Design review of a minibinder against a PRC-barrel-like protein

The target is a PRC-barrel-like protein from Propionibacterium, possibly a single domain of it.

Target sequence: MSEHGDHGGRDEGTAPGKALAGARVMDESGVLIGRALGFWQDEDTGVLTFVGVRDGVLGSRRHLIPLAAAEIGYERIDVPYSRSQVMASPAFEAGRAVLDEDEAAVCVHYGLTSPTPWLE

Starting binder sequence: MSKVEKVIKKFKKRTKSPRVKKAADELLKKIEELEKEGIFEGAVVLANFKFLYVYINGKLFPIPIR

Predicted starting complex, target first:
């Protein structure tokens, strides 16, 4: 049964999600981009493929940052992108399902052919 | 079977590395044991070009992709 709308943060309600909830997302120069506000799961594989960060101080929208090239640490995620590159990427309303076209747009922004290029 | 177990099995099927296949089997067994003991709280997976990161009950178990 598919769920639409309010997932309440994709990692909420599971213990493994708490391990990464609120992780510091750091840009390529070690500058804080924002706190992890949710993780996007690929429907086919179940793999977490993006982390969300807030669009600005008061924004209700999230930028999706690919995890494929990220370095995963303890409560910290380092991405090989600048903060300005992230803030220029497409932003999406929290809790809204991301369509294939939206995902593709994010992948194009970051030069990825898919969210899981390591599976190729 | 959970989504995480399905992902680990798919990865095990795709890898050509015996070492990685063995690591995948060990994690599947660990999840099964936790479920049998009634203490499994959940698992999530993420990956990059170097590792499959499997979180089981909030603890990280990385598996090298190669």
């Amino acid at each position: 049964m598919s769920e639409h709308g309010d997932h309440g943060g994709r990692d909420e309600g599971t213990a493994p999600g708490k391990a990464l909830a609120g992780a510091r997302v750091m840009d390529e120069s070690g500058v804080l981009i924002g706190r992890a506000l949710g993780f996007w799961q690929d429907e086919d594989t179940g793999v977490l493929t993006f982390v969300g960060v807030r669009d600005g101080v008061l924004g209700s929208r999230r930028h999706l940052i690919p995890l494929a090239a990220a370095e995963i640490g303890y409560e910290r995620i380092d991405v090989p992108y600048s903060r300005s590159q992230v803030m220029a990427s497409p932003a999406f309303e929290a809790g809204r399902a991301v369509l294939d076209e939206d995902e593709a747009a994010v992948c194009v922004h970051y030069g990825l052919t898919s969210p899981t290029p390591w599976l190729e | 079977m959970s989504k995480v177990e399905k992902v680990i099995k798919k990865f095990k099927k795709r890898t050509k590395s015996p070492r990685v296949k063995k690591a995948a089997d060990e994690l599947l067994k660990k999840i099964e044991e936790l479920e049998k003991e009634g203490i499994f709280e959940g698992a999530v997976v993420l990956a990059n070009f170097k590792f499959l990161y499997v979180y089981i009950n909030g603890k990280l178990f990385p598996i090298p992709i190669r």

All structures and binding changes described here were computed, and none was measured.

1. Y55M lowered predicted affinity relative to the starting design, which remained the parent sequence. The binder's Y55, on its second strand, had rested against target P16, A19 and L20. With methionine there, the binder could not be placed reliably. A flexible chain may cover this nonpolar patch less well than a flat ring.

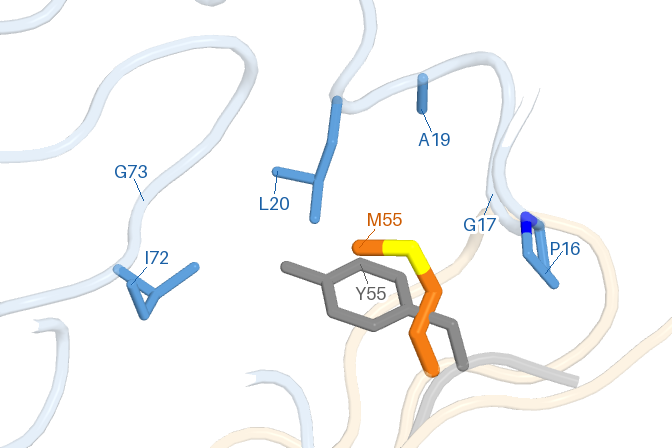
Y55M near target P16, A19 and L20, with the old side chain in gray, the new one in orange and target residues in blue. Only one of the repeated predictions is pictured each time, with dashes for its possible hydrogen bonds; a bond that most other predictions lack is treated as absent in the text.

2. E41A was disfavored by the calculation and was dropped. The binder's E41 lay in a loop and had no consistent contact with the target, yet the alanine variant had no dependable binding position. The contacts did not explain this.

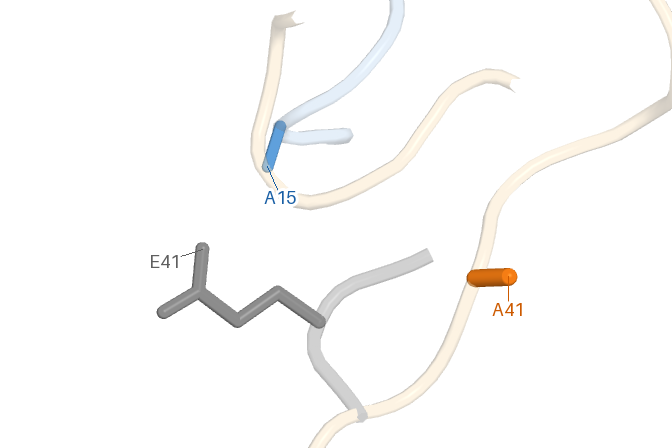
E41A near target A15, with the variant laid onto the earlier design's pose.

3. E41N was predicted to destabilize the complex and was not kept. Asparagine preserved polarity in this binder loop, but the docking was again uncertain. Both replacements removed a negative charge, so the glutamate may have mattered through longer-range electrostatics or the shape of the loop.

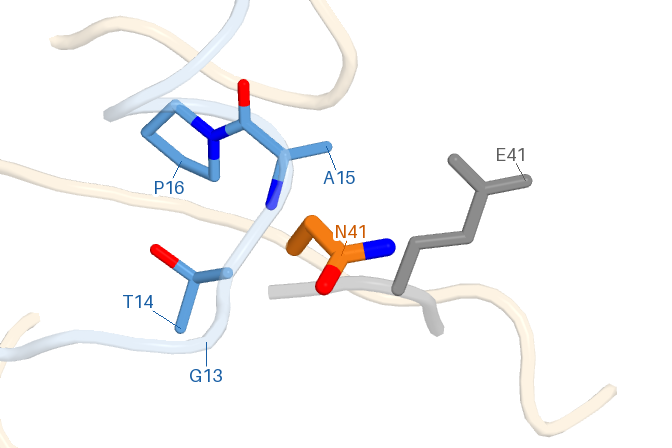
E41N near target G13, T14, A15 and P16.

4. With M1E + Y55F, predicted affinity rose, and this variant became the parent sequence. The binder's first residue had no lasting target contact in either form. Its F55 still lay against target P16 and L20 but left A19, while its F49 lost contact with target A69. A ring without a hydroxyl plausibly suits the nonpolar patch, although the two edits were not tested separately.

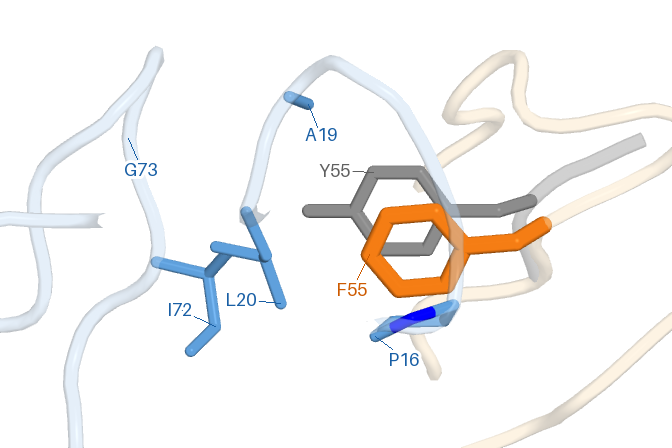
Y55F beside target P16, A19 and L20.

5. K3H + F49W was expected to reduce affinity sharply and was discarded. In the parent sequence, K3 on the binder's first helix hydrogen-bonded to the backbone of target E43 and leaned on T45, while the binder's loop residue F49 sat against target P117 and W118. The variant gave no trustworthy arrangement. Histidine may lack lysine's reach, or tryptophan may be too bulky, but neither edit could be blamed individually.

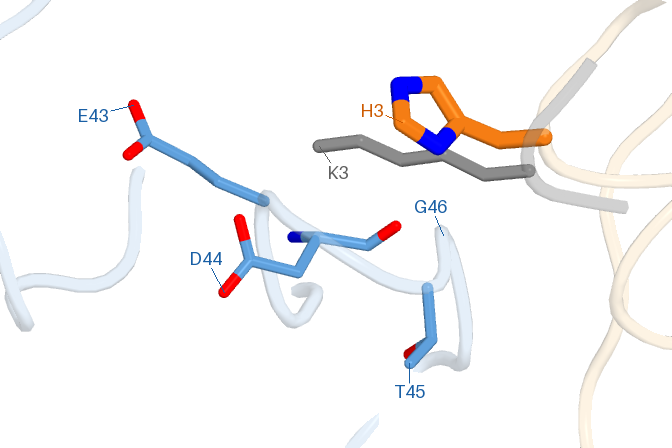
K3H near target E43, D44, T45 and G46.

6. K50R + Y53F left predicted affinity essentially unchanged, so the parent sequence stayed. The binder's R50 did not reproduce the lysine's salt bridge with target E71, while its F53 kept the tyrosine's contact with target I72. The binder also shifted: its L46, F49 and F55 gained target L20, A69 and A19, respectively, while its K3 left target E43 and T45 and its F55 left target P16. These gains and losses may have offset each other.

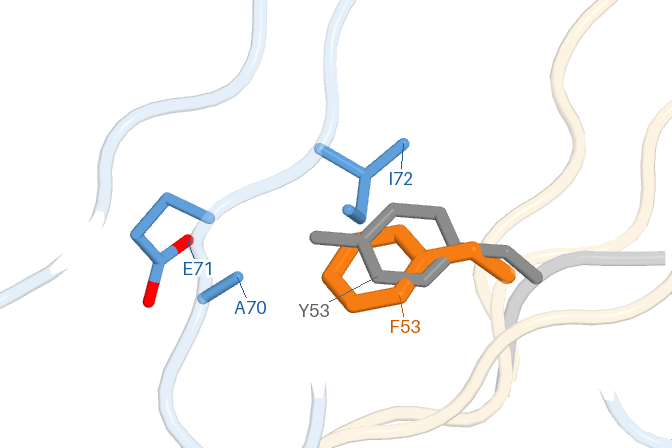
Y53F near target A70, E71 and I72.

7. Predicted affinity fell with F49I, which was set aside. The binder's phenylalanine had lain against target P117 and W118, and the isoleucine variant could not be docked with confidence. Hydrophobicity alone was apparently insufficient here, perhaps because a shorter, branched side chain cannot present a flat face to proline and tryptophan rings.

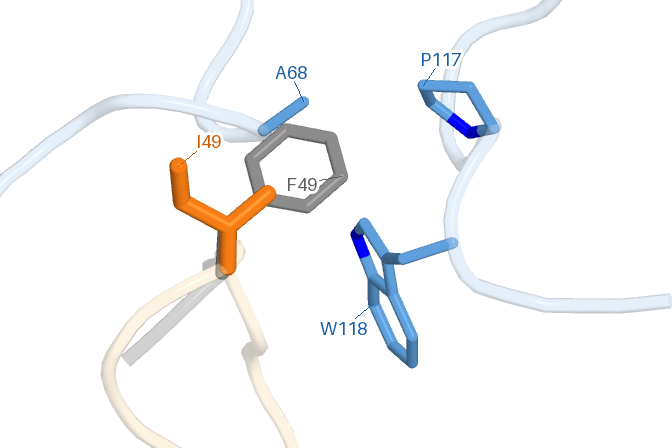
F49I near target A68, P117 and W118.

8. N48T was predicted to stabilize the complex and was carried forward. The binder's loop residue N48 had touched target A69 and hydrogen-bonded to the backbone of A70. Threonine instead nestled against target A68, and its own backbone formed a hydrogen bond to target W118. The binder's F49 regained target A69, while its R14 lost a bond to the backbone of target L119. The compact side chain may have let the loop seat better.

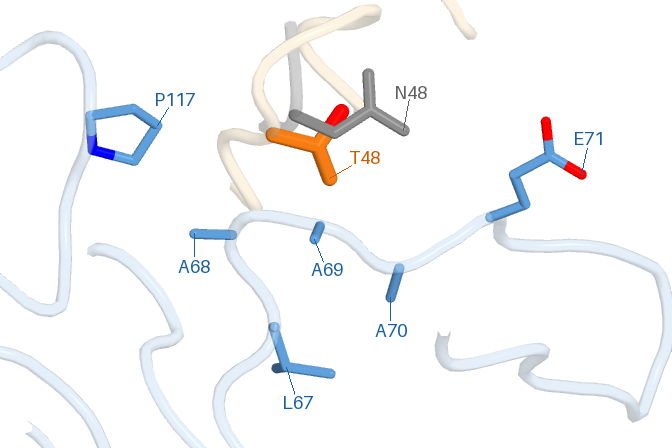
N48T near target L67, A68, A69 and A70.

9. The calculation strongly disfavored K3L + V44L, and the parent sequence was retained. The binder's L3 still touched target T45 but lost the hydrogen bond to the E43 backbone. On the binder's first strand, L44 kept valine's contacts with target P16 and L48 and also reached E12. The missing bond or a nonpolar group beside that glutamate could have been costly, but the effects were not separated.

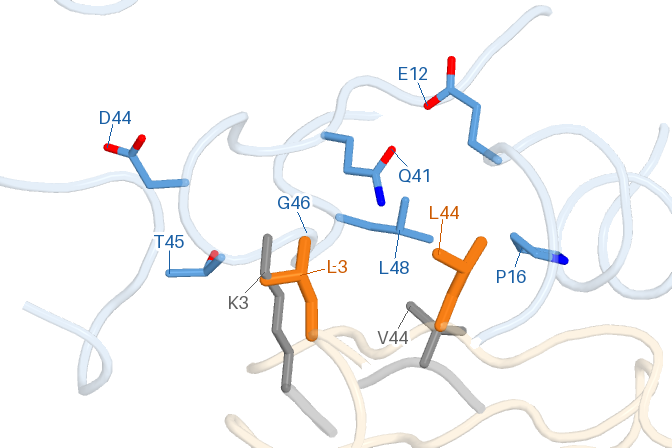
K3L + V44L among target E12, P16, D44, T45 and L48.

10. F49G + F55R + L60I caused a large fall in predicted affinity and was rejected. The binder's F49 had contacted target A68, A69 and P117, with a backbone hydrogen bond to A68. Its F55 had covered target P16, A19 and L20, and its L60, on the third strand, had only grazed target I72. No reliable pose remained. Removing one ring and replacing another with a charged side chain probably disrupted both nonpolar patches.

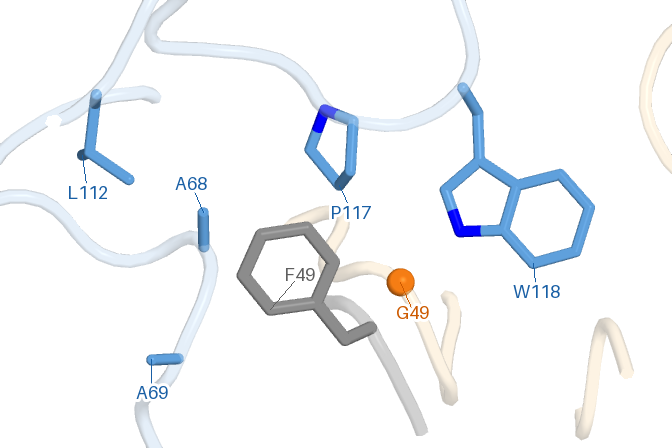
F49G near target A68, A69, P117 and W118, with the variant laid onto the earlier design's pose.

11. K10N + A47E + F55H was predicted to destabilize the complex greatly and was also dropped. The binder's K10 had brushed target L119, its first-strand A47 had rested on target W118, and its F55 had occupied the patch around target P16 and L20. The variant's placement was uncertain. Glutamate and histidine brought charge or polarity to nonpolar contacts, a plausible cause, though no single edit was isolated.

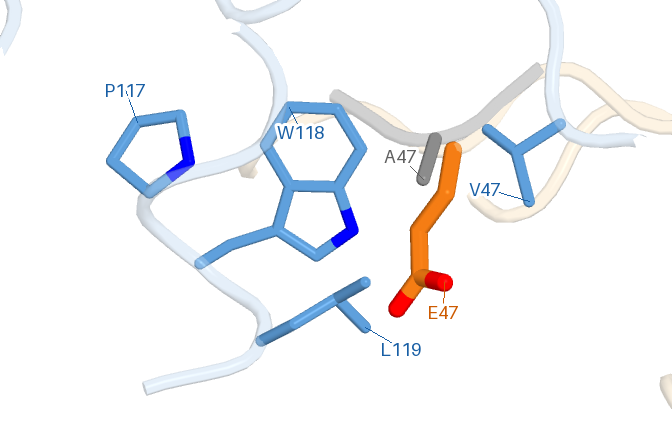
A47E near target V47, P117, W118 and L119.

12. Predicted affinity dropped steeply with T48V + I65Y, leaving the parent sequence in place. The binder's T48 had contacted target A68 and bonded through its backbone to target W118, which the binder's I65 also touched. The variant had no well-defined binding position. The lost hydroxyl, crowding by the tyrosine, or both could have been responsible.

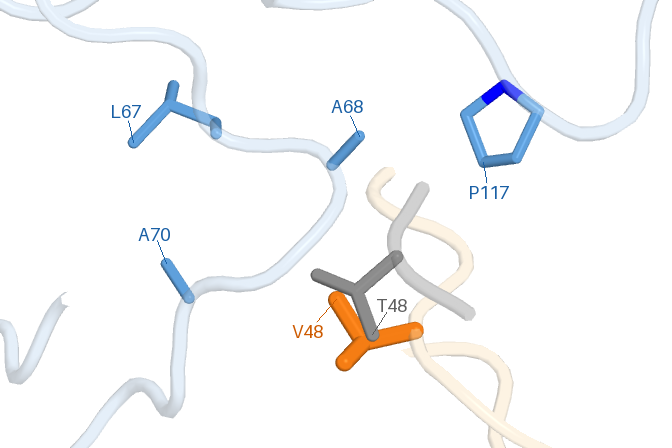
T48V near target L67, A68, A70 and P117, with the variant laid onto the earlier design's pose.

13. T48V alone was strongly disfavored by the calculation and was not adopted. Docking was again unreliable, so I65Y was not needed to produce a large loss. Valine resembles threonine in shape but has a methyl in place of the hydroxyl. Since asparagine had also supported a defined pose, this binder position seemed to need polarity. Threonine's hydrogen bond to target W118 came from the backbone, so the hydroxyl's role may have been indirect.

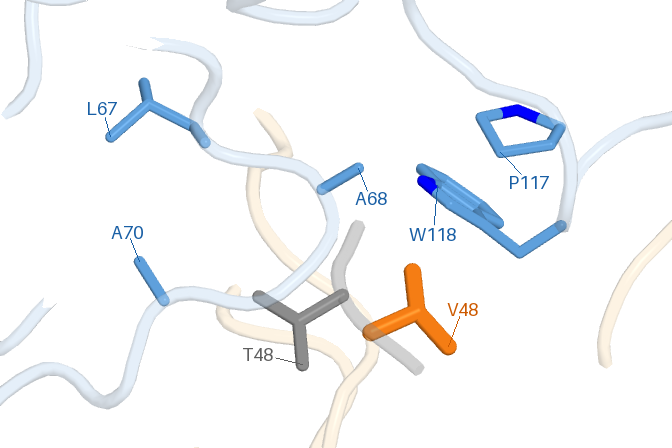
T48V near target A68, A70, P117 and W118.

14. K50R + F51M + L60I was expected to enhance affinity and became the parent sequence. The binder's K50 no longer had a steady partner by this stage, whereas R50 formed a salt bridge with target E71. Binder position 51 had no persistent target contact before or after, and the binder's I60 lightly touched target A19 as well as I72. The salt bridge may have helped, but R50 had not formed it in variant 6, and the gain could only be assigned to the combination.

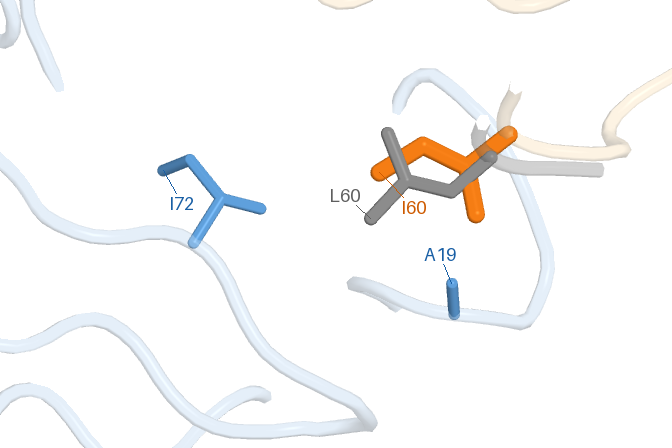
L60I near target A19 and I72.

15. V4A raised predicted affinity and was kept. Neither valine nor alanine at this position in the binder's first helix made a consistent target contact, so the interface offered no explanation. Alanine favors helices more than valine does and may have steadied the binder's fold.

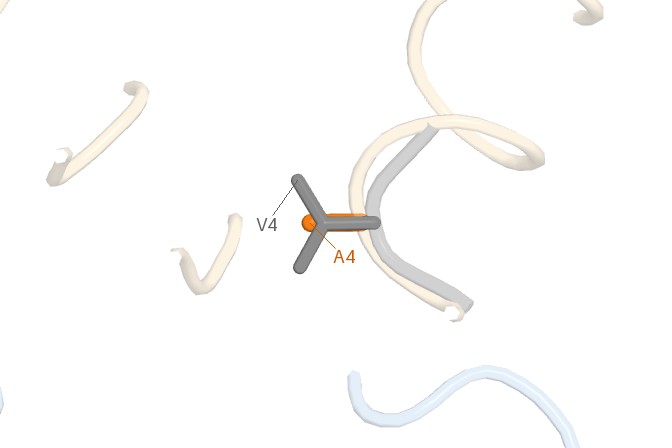
V4A, with no target residue close enough to be drawn.

16. F11Y + A47I was favored by the calculation and was adopted. The binder's A47 had touched only target W118, whereas I47 spread across T116, P117 and W118. The binder's F11 had pressed against target W118, while Y11 only skimmed it and L119. The binder's V7 and K10 gained contact with target W118, and its I60 settled against target I72. In exchange, the binder's R14 and T48 lost hydrogen bonds to target W118, and its I65 lost contact with that residue. Broader nonpolar coverage may have outweighed these losses, though neither edit was tested alone.

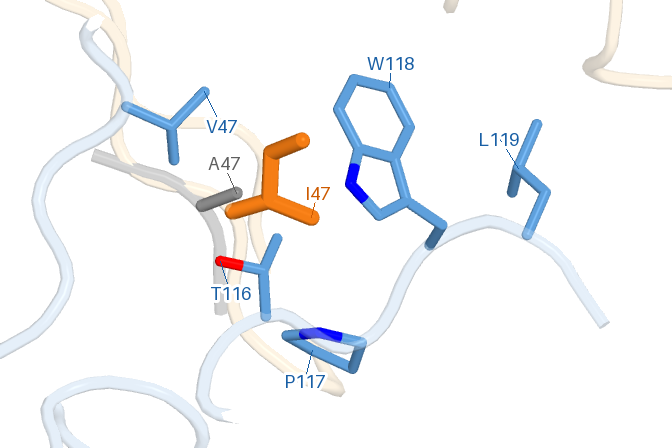
A47I beside target T116, P117 and W118.

The best design was variant 16, carrying M1E + V4A + F11Y + A47I + N48T + K50R + F51M + Y55F + L60I. Its predicted affinity was far above that of the starting design, and its interface was modelled with confidence.

Final binder sequence: ESKAEKVIKKYKKRTKSPRVKKAADELLKKIEELEKEGIFEGAVVLITFRMLYVFINGKIFPIPIR

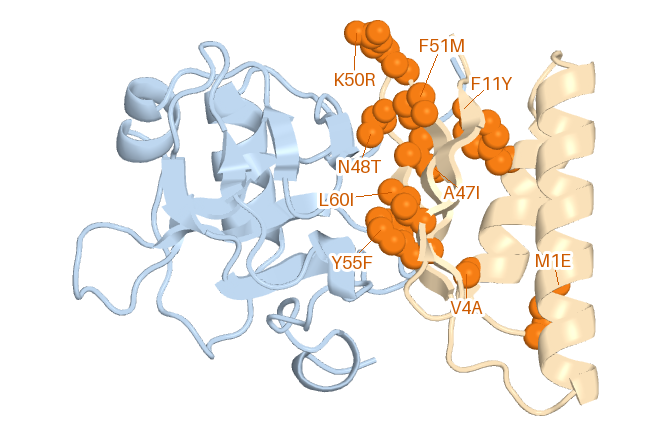
The final complex, with the target in pale blue, the binder in pale orange and side chains that differ from the start as orange spheres.

Against this target, the predictions favored a largely nonpolar interface with polar contacts at its edges. The binder's first strand lay at the center, with V45 hydrogen-bonded backbone to backbone with target L48, V44 against target P16 and L48, and L46 against target L48, L67 and I72. The patch around target P117 and W118 suited isoleucine at binder position 47 and phenylalanine at 49, with the binder's V7 and K10 also covering the tryptophan. Target P16 and L20 suited a nonpolar ring at binder position 55, and target I72 was met by the binder's Y53 and I60.

Among polar residues, the calculation favored threonine at binder position 48 and keeping the binder's E41. The best design also used lysine at binder position 3 to reach the target E43 backbone and arginine at 50 to pair with target E71. The clearest edits to avoid were T48V, F49I, Y55M, E41A and E41N, each disfavored on its own. Replacing the binder's K3, enlarging its V44, or placing charged or strongly polar side chains at binder positions 47 and 55 was also predicted to be unfavorable, but only in combination with other edits.